# Editing a minibinder against a staphylococcal pentapeptide repeat protein

The target, a pentapeptide repeat-containing protein from Staphylococcus hominis (possibly one domain of it): FKHCDFSEGIFKNVSSISNSKIINCNFDKSIFENVNFFKTLIIKSNLTVTSFDENHFNTLTIEHSIFKNSNIRNVKFDNVTFKKVIFENVTMDLCHFENVKIKDCIFKHVTINNSSIPEKLLKELHKQDVTFENM

The starting binder, 84 residues long: DFERRVRRVFDELAEEYRRRMEEEARRGGSPRAVRQIFEEAPFDALDRLEKMAKNEEEKRIGMELAYEEYKKLEAIMREVLANN

The predicted pose of the binder on its target:
Amino acid sequence: FKHCDFSEGIFKNVSSISNSKIINCNFDKSIFENVNFFKTLIIKSNLTVTSFDENHFNTLTIEHSIFKNSNIRNVKFDNVTFKKVIFENVTMDLCHFENVKIKDCIFKHVTINNSSIPEKLLKELHKQDVTFENM
Amino acid sequence: DFERRVRRVFDELAEEYRRRMEEEARRGGSPRAVRQIFEEAPFDALDRLEKMAKNEEEKRIGMELAYEEYKKLEAIMREVLANN
Repeated sequence: FKHCDFSEGIFKNVSSISNSKIINCNFDKSIFENVNFFKTLIIKSNLTVTSFDENHFNTLTIEHSIFKNSNIRNVKFDNVTFKKVIFENVTMDLCHFENVKIKDCIFKHVTINNSSIPEKLLKELHKQDVTFENM
Repeated sequence: DFERRVRRVFDELAEEYRRRMEEEARRGGSPRAVRQIFEEAPFDALDRLEKMAKNEEEKRIGMELAYEEYKKLEAIMREVLANN
């Protein structure tokens, strides 16, 4: 998918988004509920005002993208890389982080609640504008 | 120094993207088309920063400046859209 406008998209109970390259796509105000991302690359894409609930991120790279005013809830991050991503005003709740890499990202006003985070990743995130609640 | 060089580059980038967004609006481009131009700009700023920063300290400083640039560009986009 290249240069696609998926703004206000509703992706519910989609079995998976797999083996996909998503480049320069707009997901502004999109909702992802019960979606499995598998072996997927998201680049130069707008993820502003997005809502994720009950998703599995399994081998997903998000690079050169924007998460702003987004809500991420009940998501399992498994083998995920964030590179050159802007996170602004993002809430993550009830999430499980496993094998997550972060490189050259900006975190501003990010909150992570009720989540399981490996110690190494937690130490990296403590250096950023990230608030942890009920951990 | 590094911070001054980056601020100068980012100021030039903001002027370039303002001109592109205004031209698109004047041609009757949709709000979405203007926003699409804006969406390229913060990542252009990050690419330029990657070429300028020589160490981890400069990368950290540069990322804070990149965030400031992103907010500036967003404000410019909103101004252009409000005027058209």

The site ran across the target's strands and neighboring loops. It combined hydrophobic I66, I86 and I106 with polar N46, acidic D5 and E88, and the lysines K68, K84 and K108. The binder faced it with its second and third helices.

All structures and binding effects here were computed, and none was measured in a laboratory. Each mutant was made from, and compared with, the current lead, initially the starting design.

## 1. N55S

Binder residue N55 sat in a loop and made no steady contact with the target. The N55S mutant was predicted to bind about as well as the current lead. Serine made no lasting contact either, so the swap probably left the interface alone.

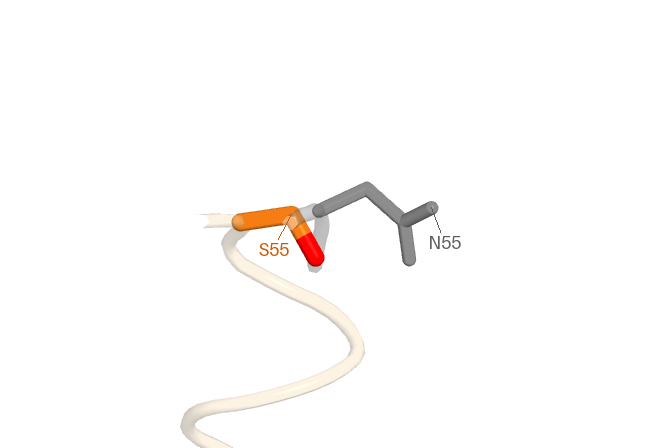
N55S has no target residue close enough to draw; in the close-ups, old side chains are gray, new ones orange and target residues blue. Only one of the repeated predictions is pictured each time, with dashes for its possible hydrogen bonds; the text follows the consensus of the predictions, so the two can differ.

## 2. E74R

E74, on helix 3, formed a salt bridge with the target's K68. The E74R edit seemed to hurt predicted binding. The mutant could not be placed reliably, but reversing the charge would replace an attraction to K68 with a likely repulsion.

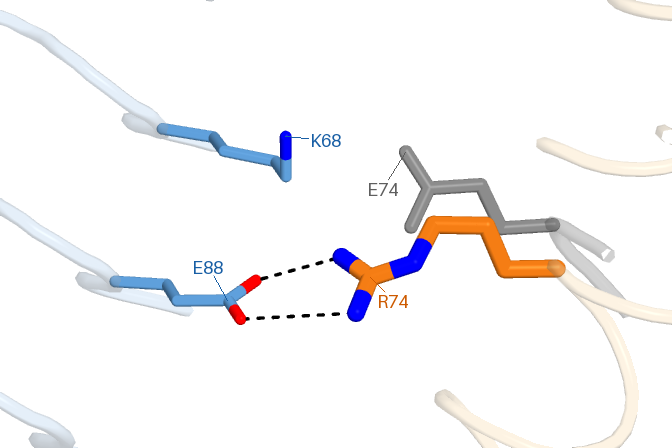
E74R beside the target's K68 and E88.

## 3. K71R

K71, also on helix 3, paired with the target's E88 while sitting near the like charge of K68. With K71R, predicted binding stayed put. Arginine only grazed E88, which suggested that this salt bridge contributed little.

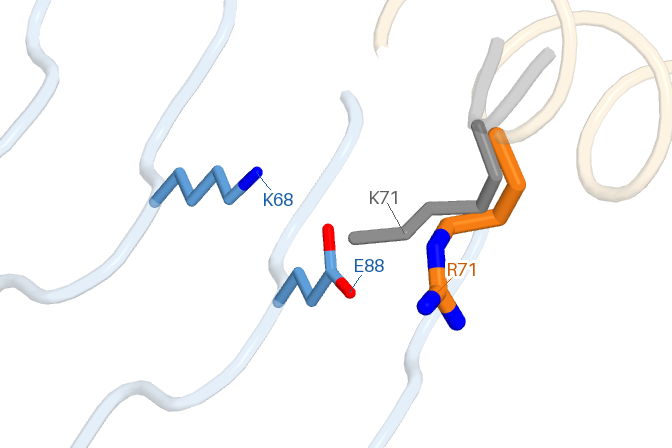
K71R with the target's K68 and E88.

## 4. A66E/Y70E

On helix 3, A66 brushed the target's I106 and Y70 rested against K68. The A66E/Y70E mutant was a far worse predicted binder than the current lead, and its position on the target was uncertain. The edits removed an aromatic ring and brought negative charge toward the target's isoleucines and E88. Either could have been responsible.

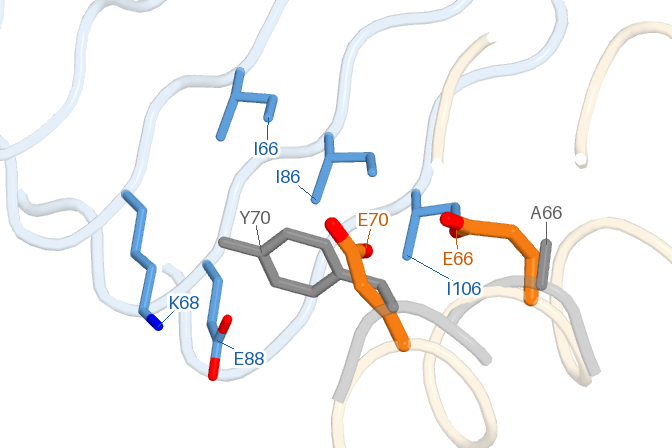
A66E/Y70E laid onto the earlier pose, with target residues I66, K68, I86, E88 and I106.

## 5. E64Y

E64 on helix 3 made a salt bridge with the target's K108. The E64Y edit appeared to weaken modelled binding. No dependable pose emerged, though a bulky, neutral tyrosine presumably could not replace the charge pairing.

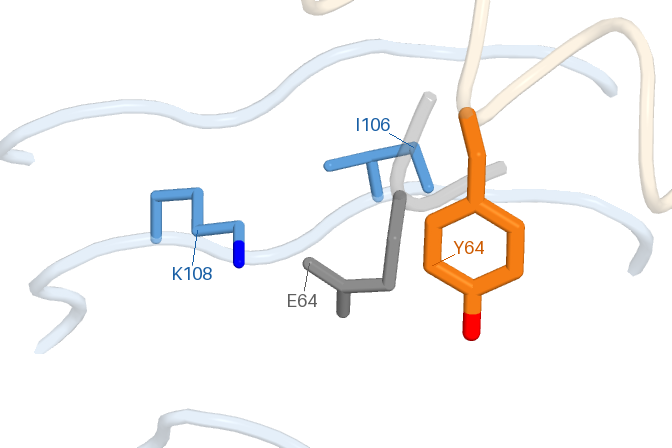
E64Y near the target's I106 and K108.

## 6. R78K

R78, late in helix 3, lay close to the target's K68, another positive charge. Predicted binding held level with R78K. The lysine had no steady partner. Elsewhere, the binder's E39 gained contact with I66, and its P42 and F43 with I86, without any evident benefit.

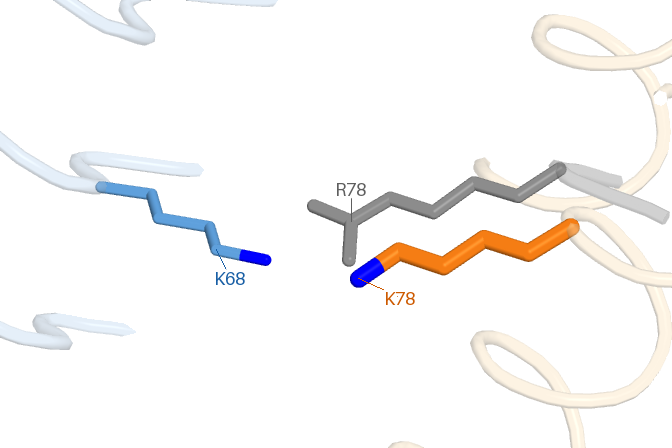
R78K and the target's K68.

## 7. F43L/E64K

F43 on helix 2 lay against the target's H64, S65 and I66, while the binder's E64 paired with K108. The F43L/E64K mutant was predicted to bind less well than the current lead and had no reliable pose. A lysine facing K108 could explain this, since losing E64 had already been costly, but the missing ring may also have mattered.

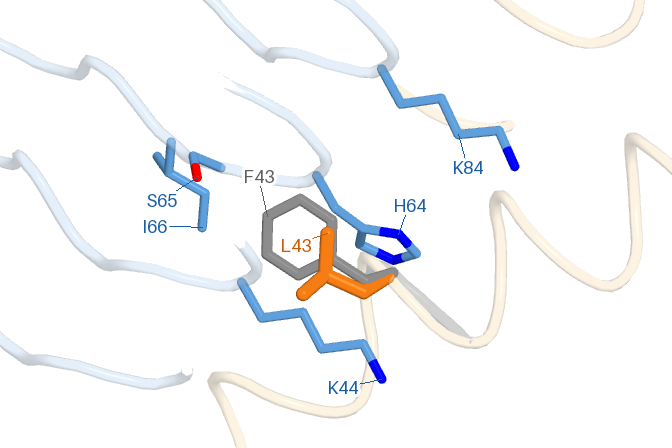
F43L laid onto the earlier pose, with target residues K44, H64, S65, I66 and K84.

## 8. F43H

This edit changed only F43, the ring covering the target's H64, S65 and I66. F43H seemed to do little to predicted binding. Histidine settled against the target's K44 and S45 instead, and the binder's K71 gained packing with E88. A flat aromatic ring, even a polar one, could apparently find a workable fit here.

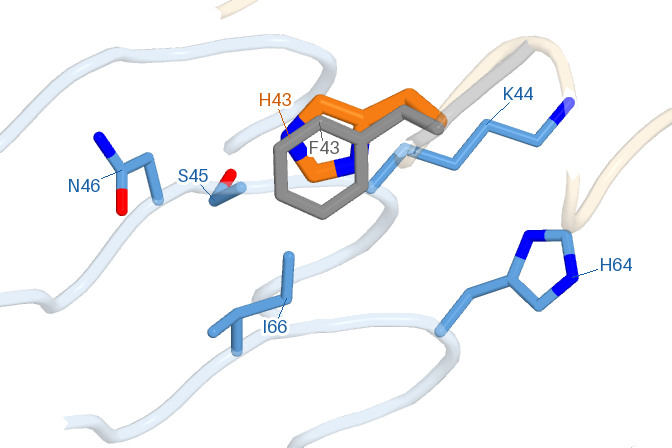
F43H, with the old binder laid onto the new pose, near target residues K44, S45, N46, H64 and I66.

## 9. E74Q

E74, the salt-bridge partner of the target's K68, became its neutral amide counterpart. With E74Q, predicted binding went down, and the pose was uncertain. Glutamine is nearly the same shape as glutamate, so the lost charge was the likely cause.

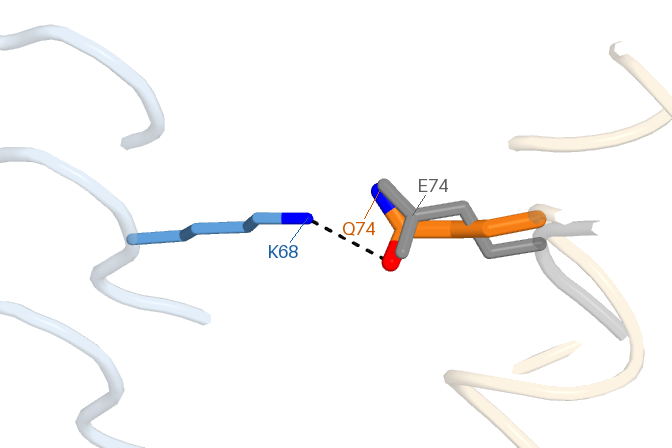
E74Q next to the target's K68.

## 10. E50Q/Y67I

E50 on helix 2 leaned on the target's K84 and formed a salt bridge with it. Y67 on helix 3 hydrogen-bonded to E88 and lay against E88, I106 and K108. The E50Q/Y67I mutant was a much poorer predicted binder than the current lead, with no trustworthy placement. It gave up both a charge pair and a well-connected ring, and their shares could not be separated.

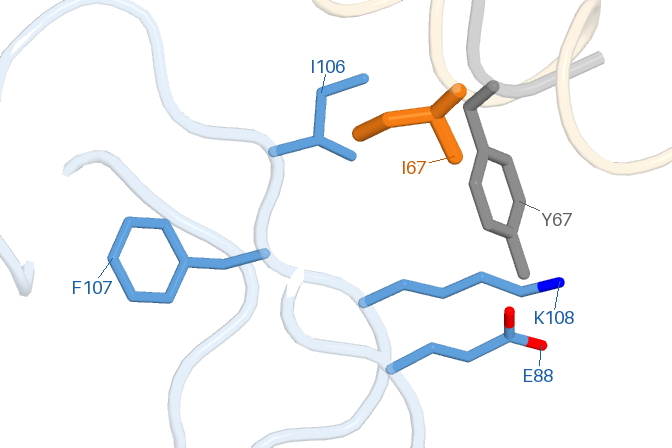
Y67I among target residues E88, I106, F107 and K108.

## 11. E39R/Y67H

E39 on helix 2 touched and hydrogen-bonded to the target's N46, while Y67 spanned E88, I106 and K108. The E39R/Y67H edits seemed to hurt predicted binding badly, leaving the pose unresolved. Histidine may have been too short to stand in for tyrosine, or arginine may have suited this lysine-rich surface poorly.

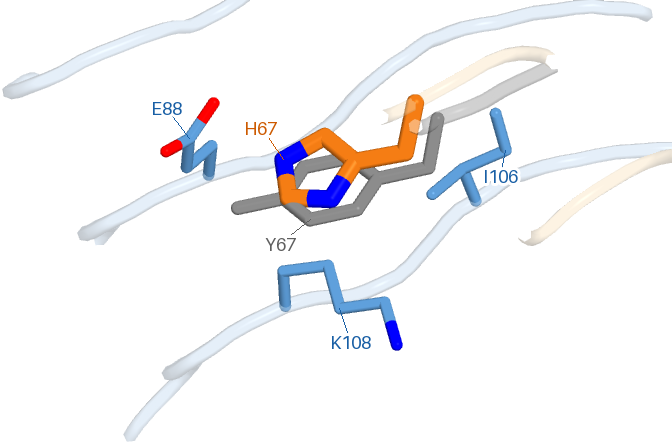
Y67H with the target's E88, I106 and K108.

## 12. Y67A/Y70F

Both helix 3 tyrosines changed: Y67, which met the target's E88, I106 and K108, and Y70, which met K68. With Y67A/Y70F, predicted binding fell sharply, and no clear pose remained. Losing the whole ring at 67 looked more drastic than losing a hydroxyl at 70, although neither edit was tried alone.

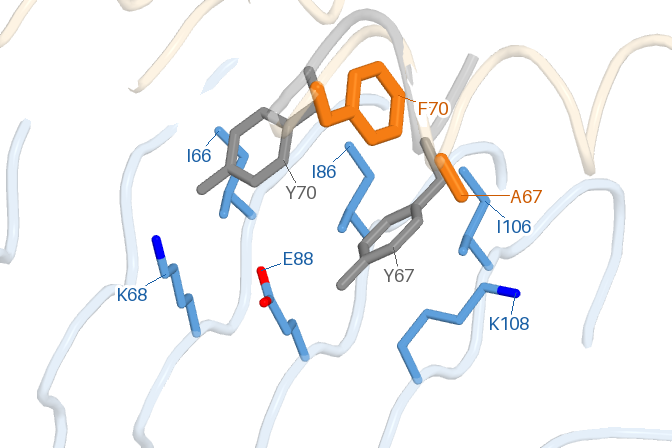
Y67A/Y70F laid onto the earlier pose, with target residues I66, K68, I86, E88, I106 and K108.

## 13. E74D

E74, paired with the target's K68, was shortened by one carbon. The E74D mutant was predicted to be about as good a binder as the current lead.

Aspartate kept the salt bridge as the pose shifted. The binder's E39, P42 and F43 picked up I66, I86 and K84, respectively, while M63 left I106 and K71 moved away from K68 and E88. Taken with E74R and E74Q, this suggested that negative charge mattered more than length at 74.

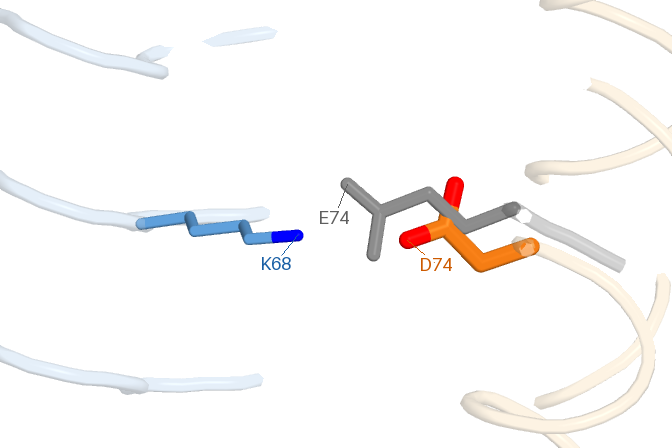
E74D alongside the target's K68.

## 14. F43Q

F43, which rested on the target's H64, S65 and I66, became glutamine. The F43Q edit appeared to do serious harm to predicted binding, and the mutant could not be placed with confidence. Since histidine had been tolerated, polarity alone was an unlikely explanation. The flexible amide probably lacked the packing surface of a ring.

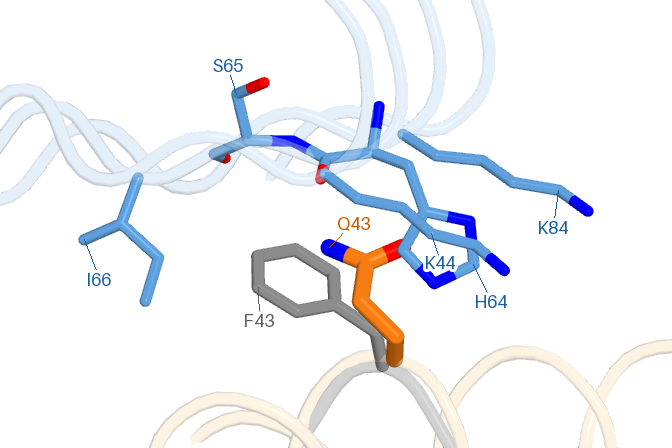
F43Q laid onto the earlier pose, with target residues K44, H64, S65, I66 and K84.

## 15. E39M

E39 on helix 2 lay against the target's N46 and hydrogen-bonded to it. With E39M, predicted binding rose sharply, and this mutant became the current lead.

Methionine nestled against S45, N46 and I66. The pose shifted, bringing the binder's P42 onto I86 and F43 onto K84 and I86, while M63 lost I106. Similar contacts had appeared with R78K and E74D without a gain, so the methionine itself was the likelier cause. A flexible, nonpolar chain can cover I66 without the cost of partly burying a charge.

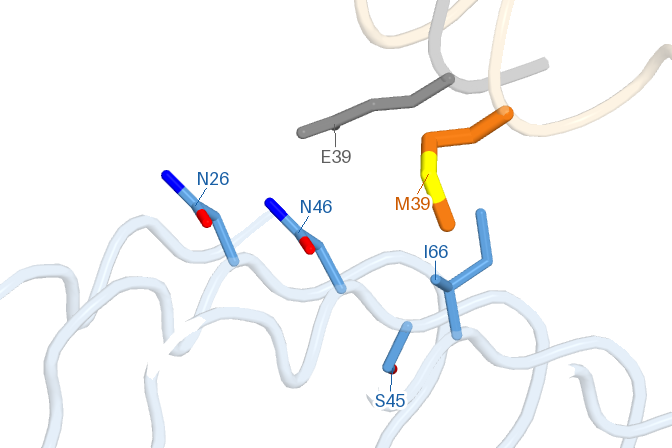
E39M among target residues N26, S45, N46 and I66.

## 16. R35Q/K72R

Neither R35 on helix 2 nor K72 on helix 3 had a steady target contact. Added to E39M, R35Q/K72R gave a better predicted binder than the current lead, and both edits were carried forward. Q35 only skimmed the target's N46, and R72 stayed unengaged. These contacts did not explain the gain, and neither edit could be credited alone.

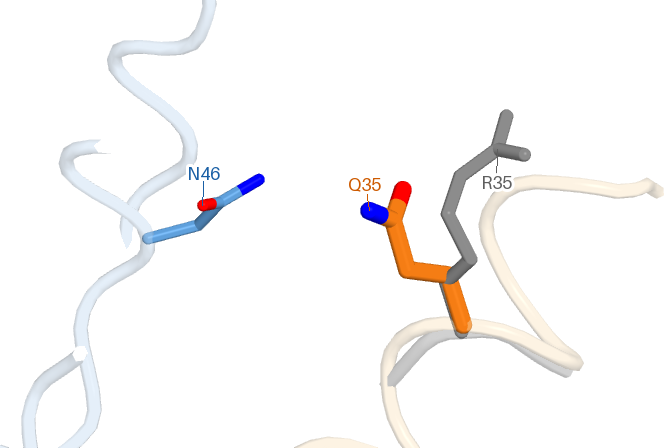
R35Q near the target's N46.

## 17. E15D

E15 sat on helix 1, with no lasting contact with the target. The E15D edit seemed to make no real difference to predicted binding and was not kept. Aspartate likewise had no partner, as might be expected away from the interface.

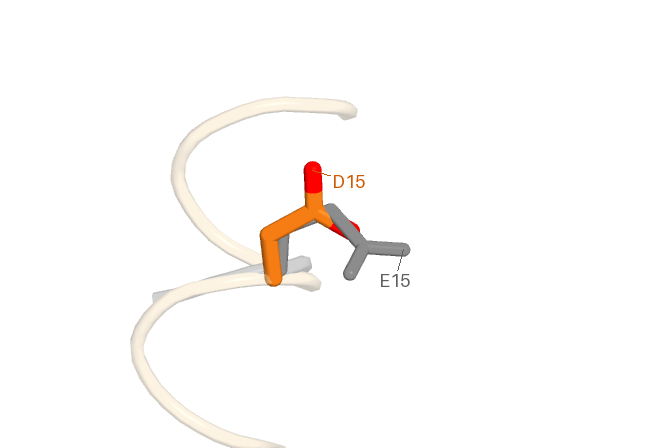
E15D, with no target residue near enough to be drawn.

## What this target wants from a binder

The best design overall was R35Q/E39M/K72R, predicted to bind far better than the start and with a confidently modelled interface.

Its sequence: DFERRVRRVFDELAEEYRRRMEEEARRGGSPRAVQQIFMEAPFDALDRLEKMAKNEEEKRIGMELAYEEYKRLEAIMREVLANN

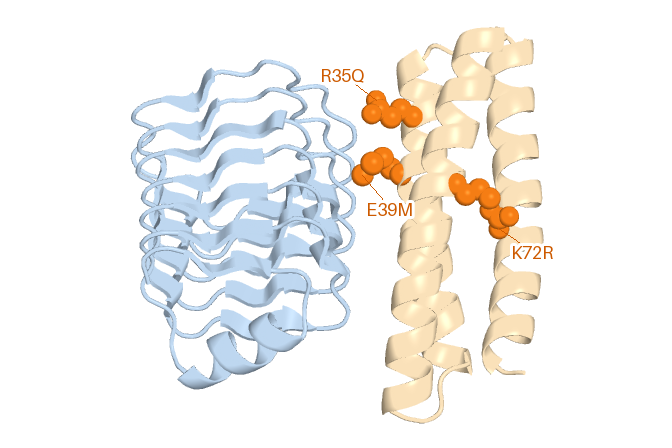
The final complex, with the target pale blue, the binder pale orange and the side chains that differ from the start as orange spheres.

On helix 2, the predictions favored nonpolar cover for the target's I66 and I86, supplied by M39, P42 and F43. Methionine in place of glutamate at 39 gave the clearest gain. Position 43 seemed to need an aromatic ring, with phenylalanine and histidine both acceptable.

They also favored acids facing the target's lysines: glutamate or aspartate at 74 for K68, and glutamate at 64, although its bridge to K108 was not among the final contacts. The binder's D47 and E50 paired with K84, R32 with D5, and K59 with D104, but none of these was tested alone.

On helix 3, Y67 covered I106 and K108, Y70 covered I86, and both hydrogen-bonded to E88. Every mutant that changed either tyrosine was predicted to bind far worse. Each carried two edits, so the case for keeping them was suggestive rather than settled.

Conservative swaps at binder positions 15, 55, 71 and 78 made little predicted difference. The predictions argued against a neutral or positive residue at 74, giving up the acid at 64, and trading the ring at 43 for glutamine.